The target is a peptidase from Candidatus Bathyarchaeota, possibly a single domain of it.

Target sequence: MYGKKASKWLYLRKHLIRIYSAYEVFQVKVYIKEEICQGILDFFKHIHPKEGILLLRGRKFKDGIIIEEVVIPPKALHGEGFSSFPIYMLPVDFSIVGLAHSHPSGALNPSPQDLNNFYGKIMMIACPPYTYKTLAFFSKKGEKIEYSLV

Starting nanobody (VHH), numbered sequentially rather than by an antibody scheme: QVQLQESGGGLVQAGGSLRLSCTASGRTFSIKRLGWFRQAPGKDREFVAAILWDIDYSDNAGSVKGRFTISRDNAKNTVYLQMNSLKPEDTAVYYCAAGLSTRFRREEEYSYWGQGTQVTVSS

A model of the two together, with the target as the first chain:
């Protein structure tokens, strides 16, 4: 009796592991150059408590992206924060893999309004004190994405 | 746990080319990157090039940029260093190294090292 239930549970567990593994294979892996990541954090720290917005330039691979460069948008494109940033006015540039913005309030998760203003493959958020421990990457669905420095 | 075997070194005239190979064996599933370092007599070991295991992203030292190309063949657990336009100052022992992190340039971040292969570029 116990072995029969354990076999069904083991089958379901193996099936779920297979689904999770397939999902993990399709999940975007994020790589960022260490000097670029530090530059983003330094920029957000410098302009604090103003909300900062940066374009992330890089390359896309089958199973991931690499962030190699940051572009500061013109001040004329900045509004009163990220949720009002006019992503529609950005030129079409396939090298832009996502946007980064800061949350001076300290919240590391994206708001629903932030997600409505999602651009590219990933969203990067950093908050005070602007260290590697207070930044994160998110998918369009607001799910946290693991990242690696290079 | 991980063994690295270099091959392809030798003597070559300036302006010539060599291709180094490094094959990883053992518990290779944990490797995040492979790279090449070199050490000339009386000098500190220096970074040459490295490549990530999971994506086709690589970096080269400035002194070899445009002349050396690193590539990988994951099916063979092998990385290659194609060295073109060789100069006498490229003479060194070349070491293959493997790391468990993705950071390229710091030799202390590499956990496994090959025995080295001599490259000698004559004028």
């Amino acid at each position: 009796m116990y072995g029969k239930k354990a076999s069904k549970w083991l089958y379901l567990r193996k099936h779920l592991i297979r689904i999770y593994s397939a999902y993990e294979v399709f999940q975007v892996k994020v790589y960022i150059k260490e000097e670029i990541c530090q530059g983003i954090l330094d920029f957000f720290k410098h302009i604090h408590p103003k909300e900062g917005i940066l374009l992330l330039r890089g390359r896309k691979f089958k199973d991931g992206i690499i962030i190699e460069e940051v572009v500061i948008p013109p001040k004329a494109l900045h509004g009163e924060g990220f949720s009002s940033f006019p992503i529609y006015m950005l030129p079409v540039d396939f090298s832009i893999v996502g946007l980064a913005h800061s949350h001076p309030s300290g919240a590391l998760n994206p708001s629903p309004q932030d997600l409505n203003n999602f651009y590219g493959k990933i969203m990067m958020i950093a908050c005070p004190p602007y260290t590697y421990k207070t930044l994160a990457f998110f998918s369009k669905k607001g799910e946290k994405i693991e990242y690696s420095l290079v | 746990q991980v063994q690295l075997q270099e091959s392809g070194g030798g003597l070559v005239q300036a302006g010539g080319s060599l291709r180094l190979s490094c094959t990883a064996s053992g518990r290779t599933f944990s490797i995040k990157r492979l790279g090449w370092f070199r050490q000339a007599p009386g000098k500190d070991r220096e970074f040459v090039a490295a490549i990530l295991w999971d994506i086709d992203y690589s970096d080269n030292a400035g002194s070899v940029k445009g002349r050396f190309t690193i590539s990988r063949d994951n099916a063979k657990n092998t990385v290659y260093l194609q060295m073109n336009s060789l100069k006498p100052e490229d003479t060194a022992v070349y070491y293959c190294a493997a790391g468990l992190s993705t950071r390229f340039r710091r030799e202390e971040e590499y956990s496994y090292w090959g025995q080295g292969t001599q490259v000698t570029v004559s004028s």

All structures and binding effects described here came from computer prediction, and none was measured.

## Mutant 1: Asp56→Asn

The substitution Asp56→Asn, in the binder's CDR2, left the ranking essentially unchanged. The starting nanobody could not be placed on the target with confidence, and neither could the mutant, so there were no reliable contacts to compare. Removing the negative charge while keeping the side chain's size and shape was evidently not enough. The starting sequence remained the reference, the best design so far and the basis for the next mutant.

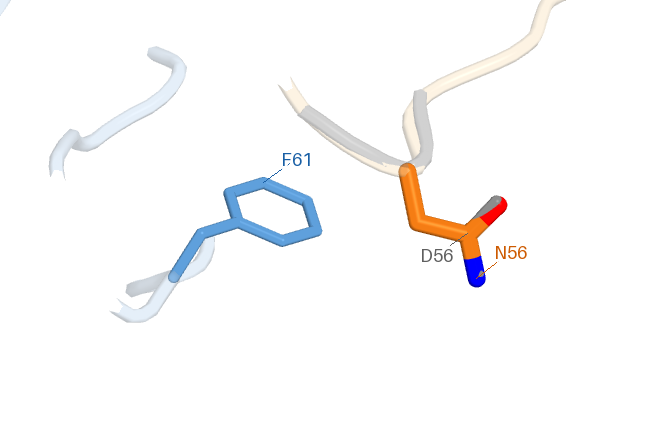
Asp56→Asn near target Phe61, with the old side chain in gray, the new one in orange and the target residue in blue. Dashes in these pictures mark polar contacts in a single prediction; the text goes by what most predictions agree on, which may be fewer bonds.

## Mutant 2: Asp56→Gly + Phe104→Leu

Asp56→Gly + Phe104→Leu, in CDR2 and CDR3 respectively, came out ahead in the prediction. The nanobody now had a defined pose, in which Gly56 grazed target Phe61 and Leu104 packed against target Val150.

Glycine allows backbone turns that other residues make with difficulty, and leucine is a natural hydrophobic partner for valine. Either could have helped, but the two arrived together and their effects could not be separated. Both were carried forward in the new reference.

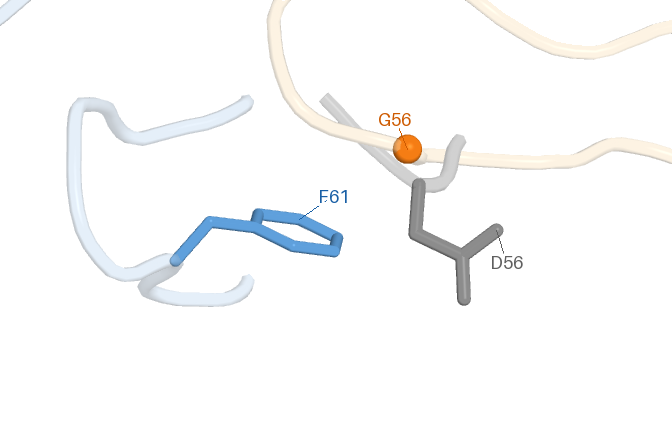
The Asp56→Gly substitution beside target Phe61.

## Mutant 3: Arg105→Tyr

Arg105→Tyr in CDR3 was predicted to improve binding. The arginine had made no lasting contact with the target, whereas the tyrosine packed against target Val150. Elsewhere, binder Asp59 gained a salt bridge to target Lys33.

An aromatic ring probably suited the nonpolar valine better than a charged group did, and removing a positive charge near Lys33 may also have helped. This mutant became the reference.

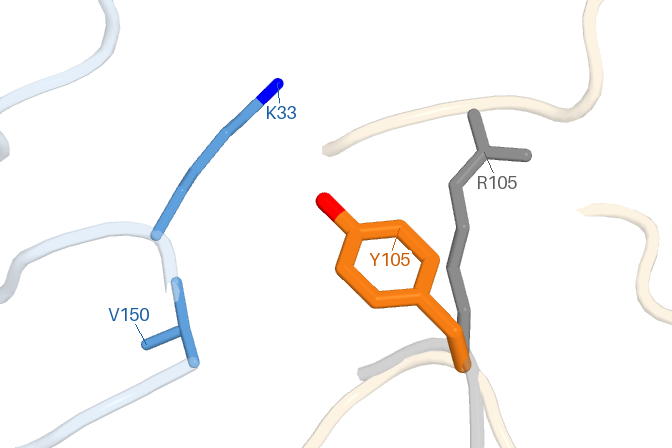
Arg105→Tyr with target Lys33 and Val150.

## Mutant 4: Arg103→Lys

With Arg103→Lys in CDR3, the design ranked level with the reference. Lysine reproduced the arginine's contacts, forming a salt bridge to target Glu34 and packing against target Leu149 and Val150. Binder Leu52 also picked up a contact with Val150.

Both side chains carry a positive charge at the end of a long hydrocarbon stem, and that shared feature seemed to be what the site required. The reference kept Arg103.

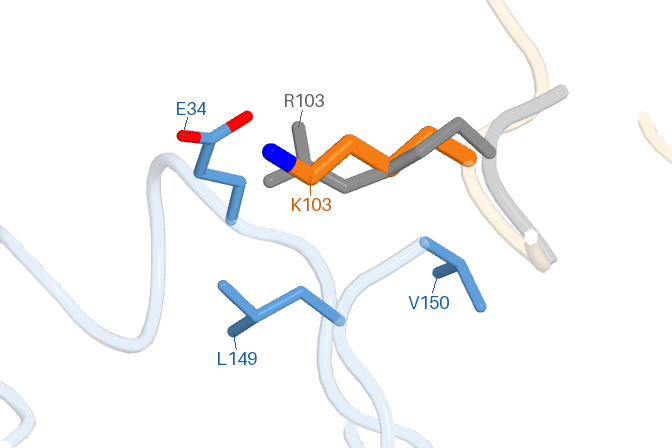
Arg103→Lys among target Glu34, Leu149 and Val150.

## Mutant 5: Leu104→Asp

The Leu104→Asp mutant underperformed in silico. Leucine had rested on target Val150, but aspartate found no stable partner. The neighboring binder Arg103 lost its own packing on Val150, and a new contact between binder Leu52 and that valine did not make up the difference.

A short, charged side chain is costly to strip of water and offers little to a hydrophobic surface, which likely explained the drop. Leu104 stayed.

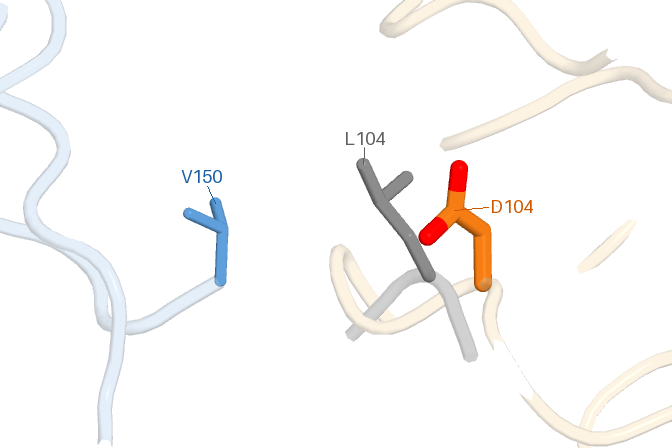
Leu104→Asp next to target Val150.

## Mutant 6: Tyr57→Trp

Tyr57→Trp in CDR2 made no appreciable difference to predicted binding. The tyrosine had packed against target Arg59, Phe61, Ile66 and Glu68, and hydrogen-bonded to Glu68. Tryptophan kept the hydrogen bond and most of that packing, trading Arg59 for target Lys33 and Val150. Binder Leu52 again reached Val150.

The site apparently had room for a larger aromatic ring, but the wider reach brought no net benefit. The reference was unchanged.

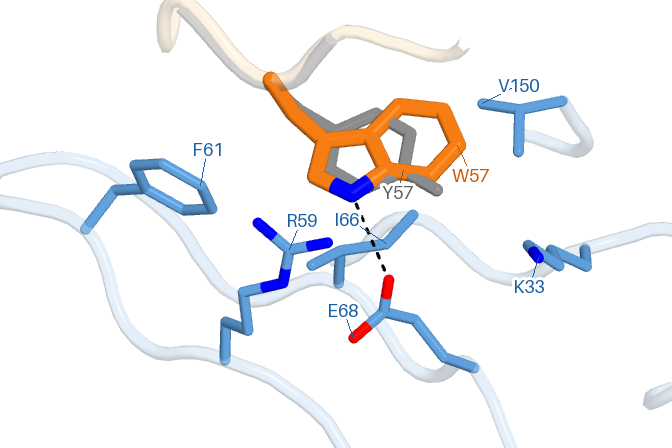
Tyr57→Trp surrounded by target Lys33, Arg59, Phe61, Ile66, Glu68 and Val150.

## Mutant 7: Ser58→Ala

Ser58→Ala in CDR2 ranked about the same as the reference. Serine had formed a backbone hydrogen bond with target Arg59, while alanine only brushed that residue. The weaker contact carried no visible cost, suggesting that neither this bond nor the serine hydroxyl was decisive. The substitution was not kept.

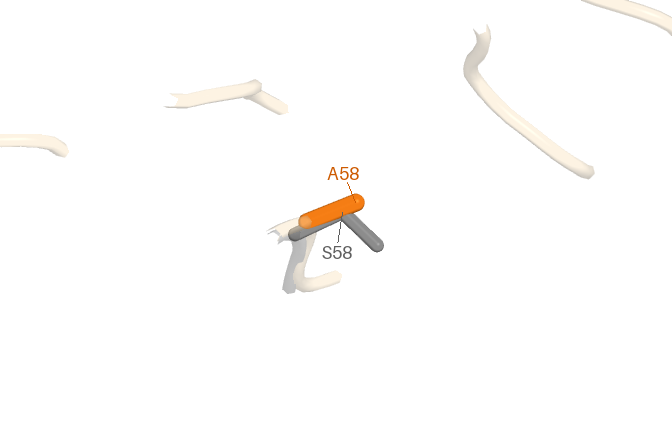
Ser58→Ala, with no target residue near enough to be drawn.

## Mutant 8: Tyr57→Phe

Tyr57→Phe came out neither ahead nor behind in the prediction. Phenylalanine lacks the tyrosine hydroxyl, so the hydrogen bond to target Glu68 disappeared, but the ring still packed against target Arg59, Phe61, Ile66 and Glu68.

The comparison suggested that ring packing mattered more here than the hydrogen bond. A polar group at a protein surface can bond to water instead, so such bonds often add little. The reference retained tyrosine.

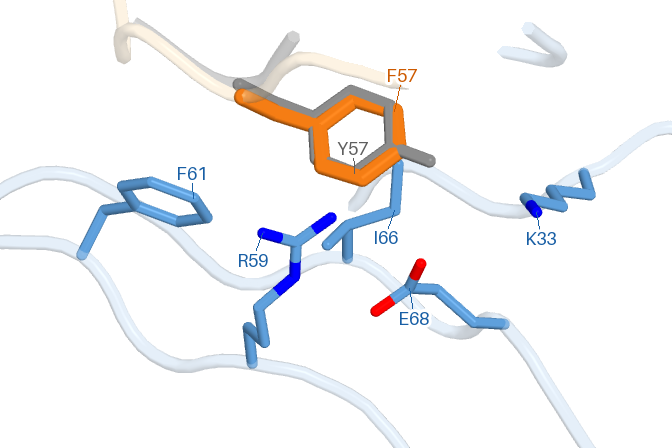
Tyr57→Phe with target Lys33, Arg59, Phe61, Ile66 and Glu68.

## Mutant 9: Tyr57→Leu

Tyr57→Leu was predicted to impair binding. Leucine still touched target Phe61 and Ile66 and added target Tyr31, but it lost the tyrosine's contacts with target Arg59 and Glu68. Binder Asp59 also ended up close to Glu68, placing two negative charges together.

Since tryptophan and phenylalanine had both been tolerated, hydrophobicity alone seemed insufficient. The position appeared to need a broad, flat ring that could span the patch from Phe61 to Glu68. Leucine was not carried forward.

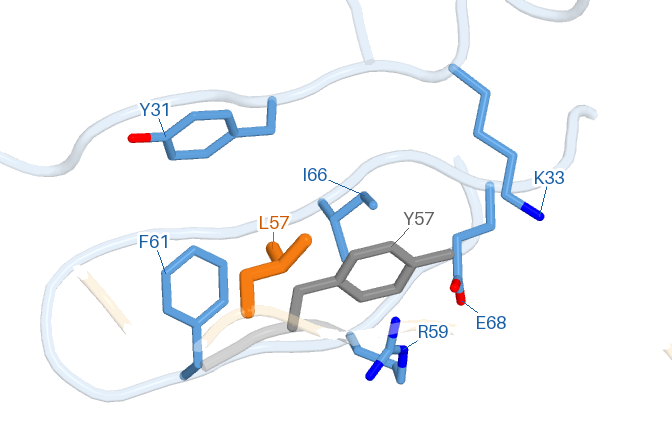
Tyr57→Leu with target Tyr31, Lys33, Arg59, Phe61, Ile66 and Glu68.

## Mutant 10: Leu52→Gly

The CDR2 substitution Leu52→Gly ranked lower than the reference. Leucine had packed on target Tyr31, and glycine had no side chain to take its place. The effects spread: binder Asp54 lost its salt bridge to target Lys29, binder Tyr57 stopped packing on target Glu68, and binder Asp59 drew near that like-charged glutamate. Binder Tyr105 gained packing on target Lys33.

Leu52 therefore seemed to support the arrangement of CDR2 as well as making its own contact. It remained in the reference.

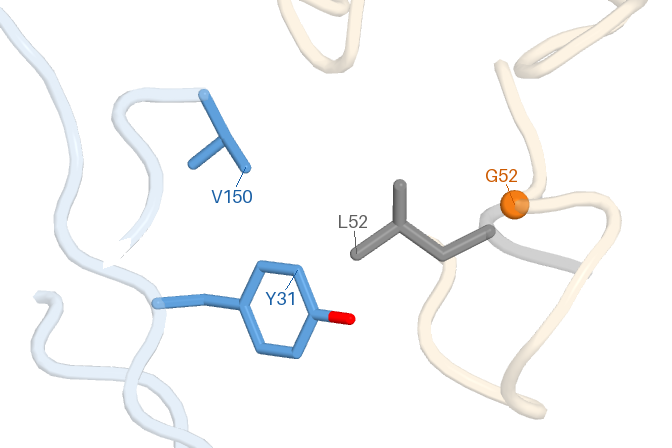
Leu52→Gly with target Tyr31 and Val150.

## Mutant 11: Ile55→His + Gly56→Tyr

Ile55→His + Gly56→Tyr, both in CDR2, came out behind in the prediction. Isoleucine had packed on target Tyr31, Phe61 and Asp63. Histidine kept those contacts, added target Lys29, and hydrogen-bonded to Tyr31 and Asp63. Tyr56 packed on target Lys62, where the glycine had only skimmed Phe61.

These local gains came with losses elsewhere. Binder Asp54 gave up its salt bridge to Lys29, binder Tyr57 its packing on target Glu68, and binder Arg103 its packing on target Val150, while binder Asp59 approached Glu68. The bulkier loop may have shifted the whole pose, though neither substitution could be blamed individually. Both were dropped.

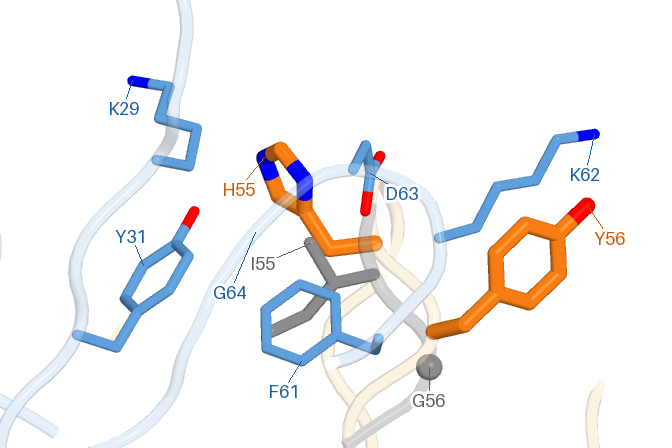
Ile55→His + Gly56→Tyr with target Lys29, Tyr31, Phe61, Lys62, Asp63 and Gly64.

## Mutant 12: Arg33→Ala

Arg33→Ala, in the binder's CDR1, outperformed the reference in silico. Neither arginine nor alanine made a persistent contact with the target, and the only gain was that binder Asp54 now packed against target Lys29.

The contacts did little to explain the result. Removing a long, positive side chain may have let the neighboring loops settle, or eased repulsion from the target's lysines. The mutant became the new reference.

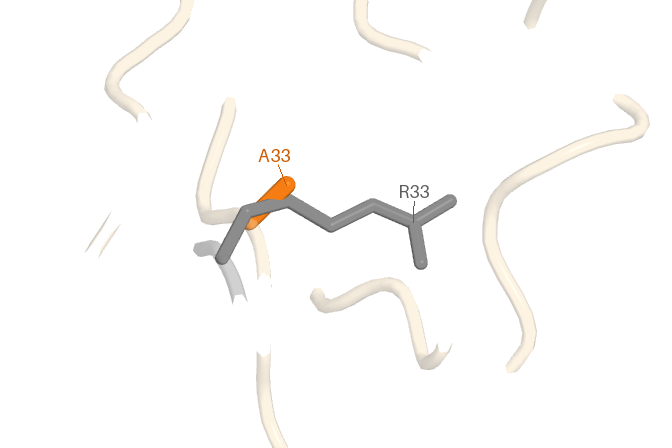
Binder Arg33→Ala, with no target residue close enough to appear.

## Mutant 13: Ser58→Thr

The Ser58→Thr mutant ranked higher than the reference. Threonine made the same backbone hydrogen bond to target Arg59 as serine, so no new contact accounted for the gain.

Threonine is branched close to the backbone and favors an extended conformation. It may have steadied this stretch of CDR2, something alanine would not be expected to do. Thr58 was carried forward into the reference.

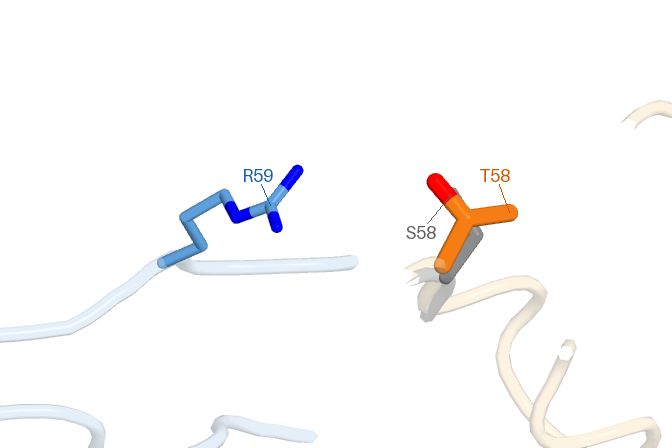
Ser58→Thr beside target Arg59.

## Mutant 14: Tyr57→Phe + Tyr105→Arg

Combining Tyr57→Phe + Tyr105→Arg was predicted to impair binding. Phe57 again kept the ring's packing and lost the hydrogen bond to target Glu68. Tyr105 had been packing on target Lys33 and Val150, but the arginine held on to neither. The salt bridge from binder Asp59 to Lys33 also vanished, as did the packing of binder Thr102 on target Tyr31.

Tyr57→Phe alone had been neutral in an earlier reference, and Arg105→Tyr alone had helped, so the return to arginine was the likelier cause. Neither substitution was kept.

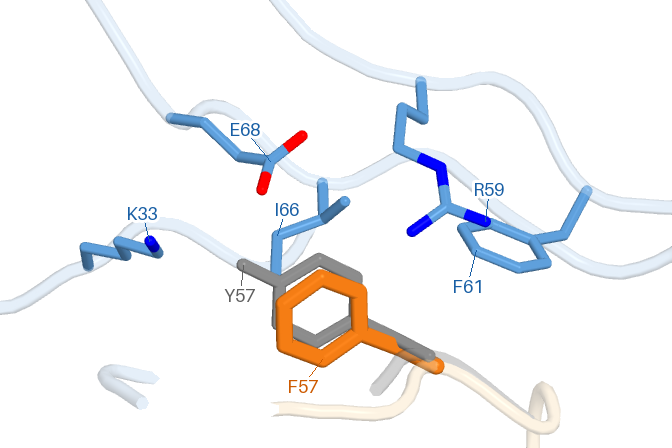
The Tyr57→Phe substitution of this pair, with target Lys33, Arg59, Phe61, Ile66 and Glu68.

## Mutant 15: Leu52→Gly + Arg106→Gly

Leu52→Gly + Arg106→Gly came out far behind in the prediction. Position 52 again lost its packing on target Tyr31, and position 106 in CDR3 lost a marginal contact with target Glu34. Binder Tyr57 no longer packed on or hydrogen-bonded to target Glu68 and now touched target Val150, while binder Asp54 packed on Tyr31.

The drop was larger than for Leu52→Gly alone, perhaps because a second glycine loosened CDR3 as well. However, the reference had changed in between and Arg106→Gly was never tried alone, so its share remained uncertain. The reference stood.

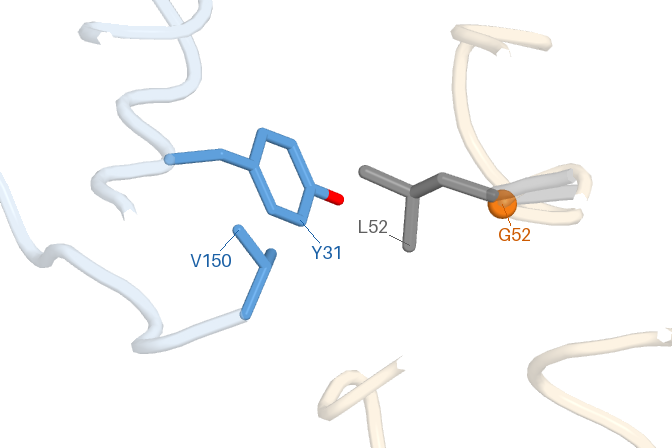
The Leu52→Gly substitution of this pair, with target Tyr31 and Val150.

## Mutant 16: Arg103→Asp + Tyr105→Trp

The CDR3 double mutant Arg103→Asp + Tyr105→Trp ranked much lower. Aspartate lost the arginine's salt bridge to target Glu34 and its packing on target Leu149 and Val150. Tryptophan made no stable contact where tyrosine had packed on target Lys33 and Val150.

A short, negative side chain near Glu34 would be expected to turn attraction into repulsion, consistent with the earlier tolerance of lysine. The larger ring could also have contributed, and the pair did not separate the two effects. Both were discarded.

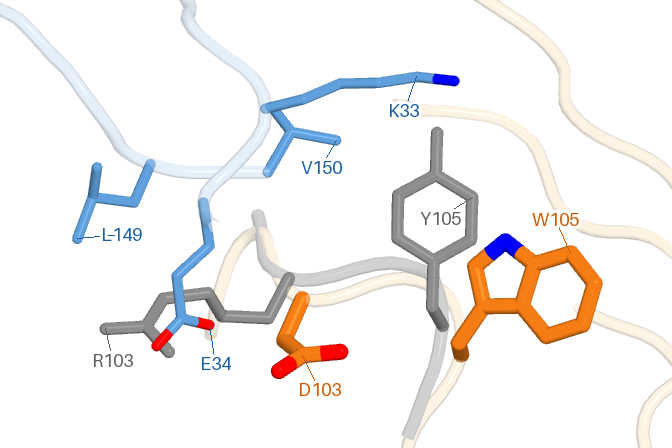
Arg103→Asp + Tyr105→Trp with target Lys33, Glu34, Leu149 and Val150.

## Mutant 17: Tyr57→Phe + Tyr105→Trp

Tyr57→Phe + Tyr105→Trp underperformed by a wide margin in silico. Phe57 kept its packing on target Arg59, Phe61 and Ile66 but lost all contact with target Glu68. Trp105 packed on target Lys33 and Val150, as the tyrosine had.

These modest changes did not fully explain so large a drop. Trp105 appeared in two strongly disfavored mutants, hinting that it fitted poorly, but it was never tested alone and may have acted together with Phe57. The reference kept both tyrosines.

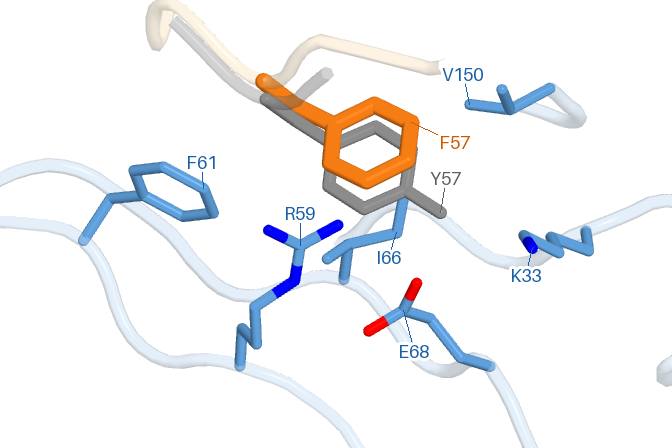
The Tyr57→Phe substitution of this pair, with target Lys33, Arg59, Phe61, Ile66, Glu68 and Val150.

## What the predictions favored

The best design overall was mutant 13, carrying Arg33→Ala + Asp56→Gly + Ser58→Thr + Phe104→Leu + Arg105→Tyr. It ranked far higher than the starting nanobody, and its interface was predicted with confidence.

Final sequence: QVQLQESGGGLVQAGGSLRLSCTASGRTFSIKALGWFRQAPGKDREFVAAILWDIGYTDNAGSVKGRFTISRDNAKNTVYLQMNSLKPEDTAVYYCAAGLSTRLYREEEYSYWGQGTQVTVSS

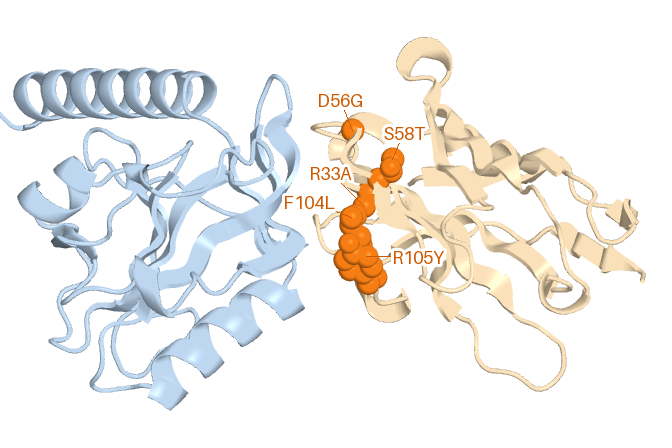
The final complex, with the target in pale blue, the binder in pale orange and the side chains that differ from the start as orange spheres.

CDR2 and CDR3 carried the modelled interface, on a surface formed mostly by the target's strands. In CDR2, the predictions favored an aromatic ring at position 57 over target Arg59, Phe61, Ile66 and Glu68, with leucine at 52 against target Tyr31 and threonine at 58. Binder Ile55 added packing on target Tyr31, Phe61 and Asp63, beside the small Gly56. Binder Asp54 and Asp59, never substituted themselves, paired with target Lys29 and Lys33 respectively.

In CDR3, the predictions favored a long, positive side chain at 103 for target Glu34, with leucine at 104 and tyrosine at 105 covering target Val150. Binder Thr102 packed on target Tyr31 and Ser148 and hydrogen-bonded to the backbone of target Leu149. In CDR1, alanine was preferred to arginine at 33, despite making no steady contact.

The predictions disfavored glycine at binder position 52, leucine at 57, aspartate at 104 and arginine at 105. On the less certain evidence of double mutants, they also argued against added bulk at 55 and 56, aspartate at 103 and tryptophan at 105. Extra contacts did not reliably raise the ranking, and the favored designs preserved the existing packing and salt bridges across both loops.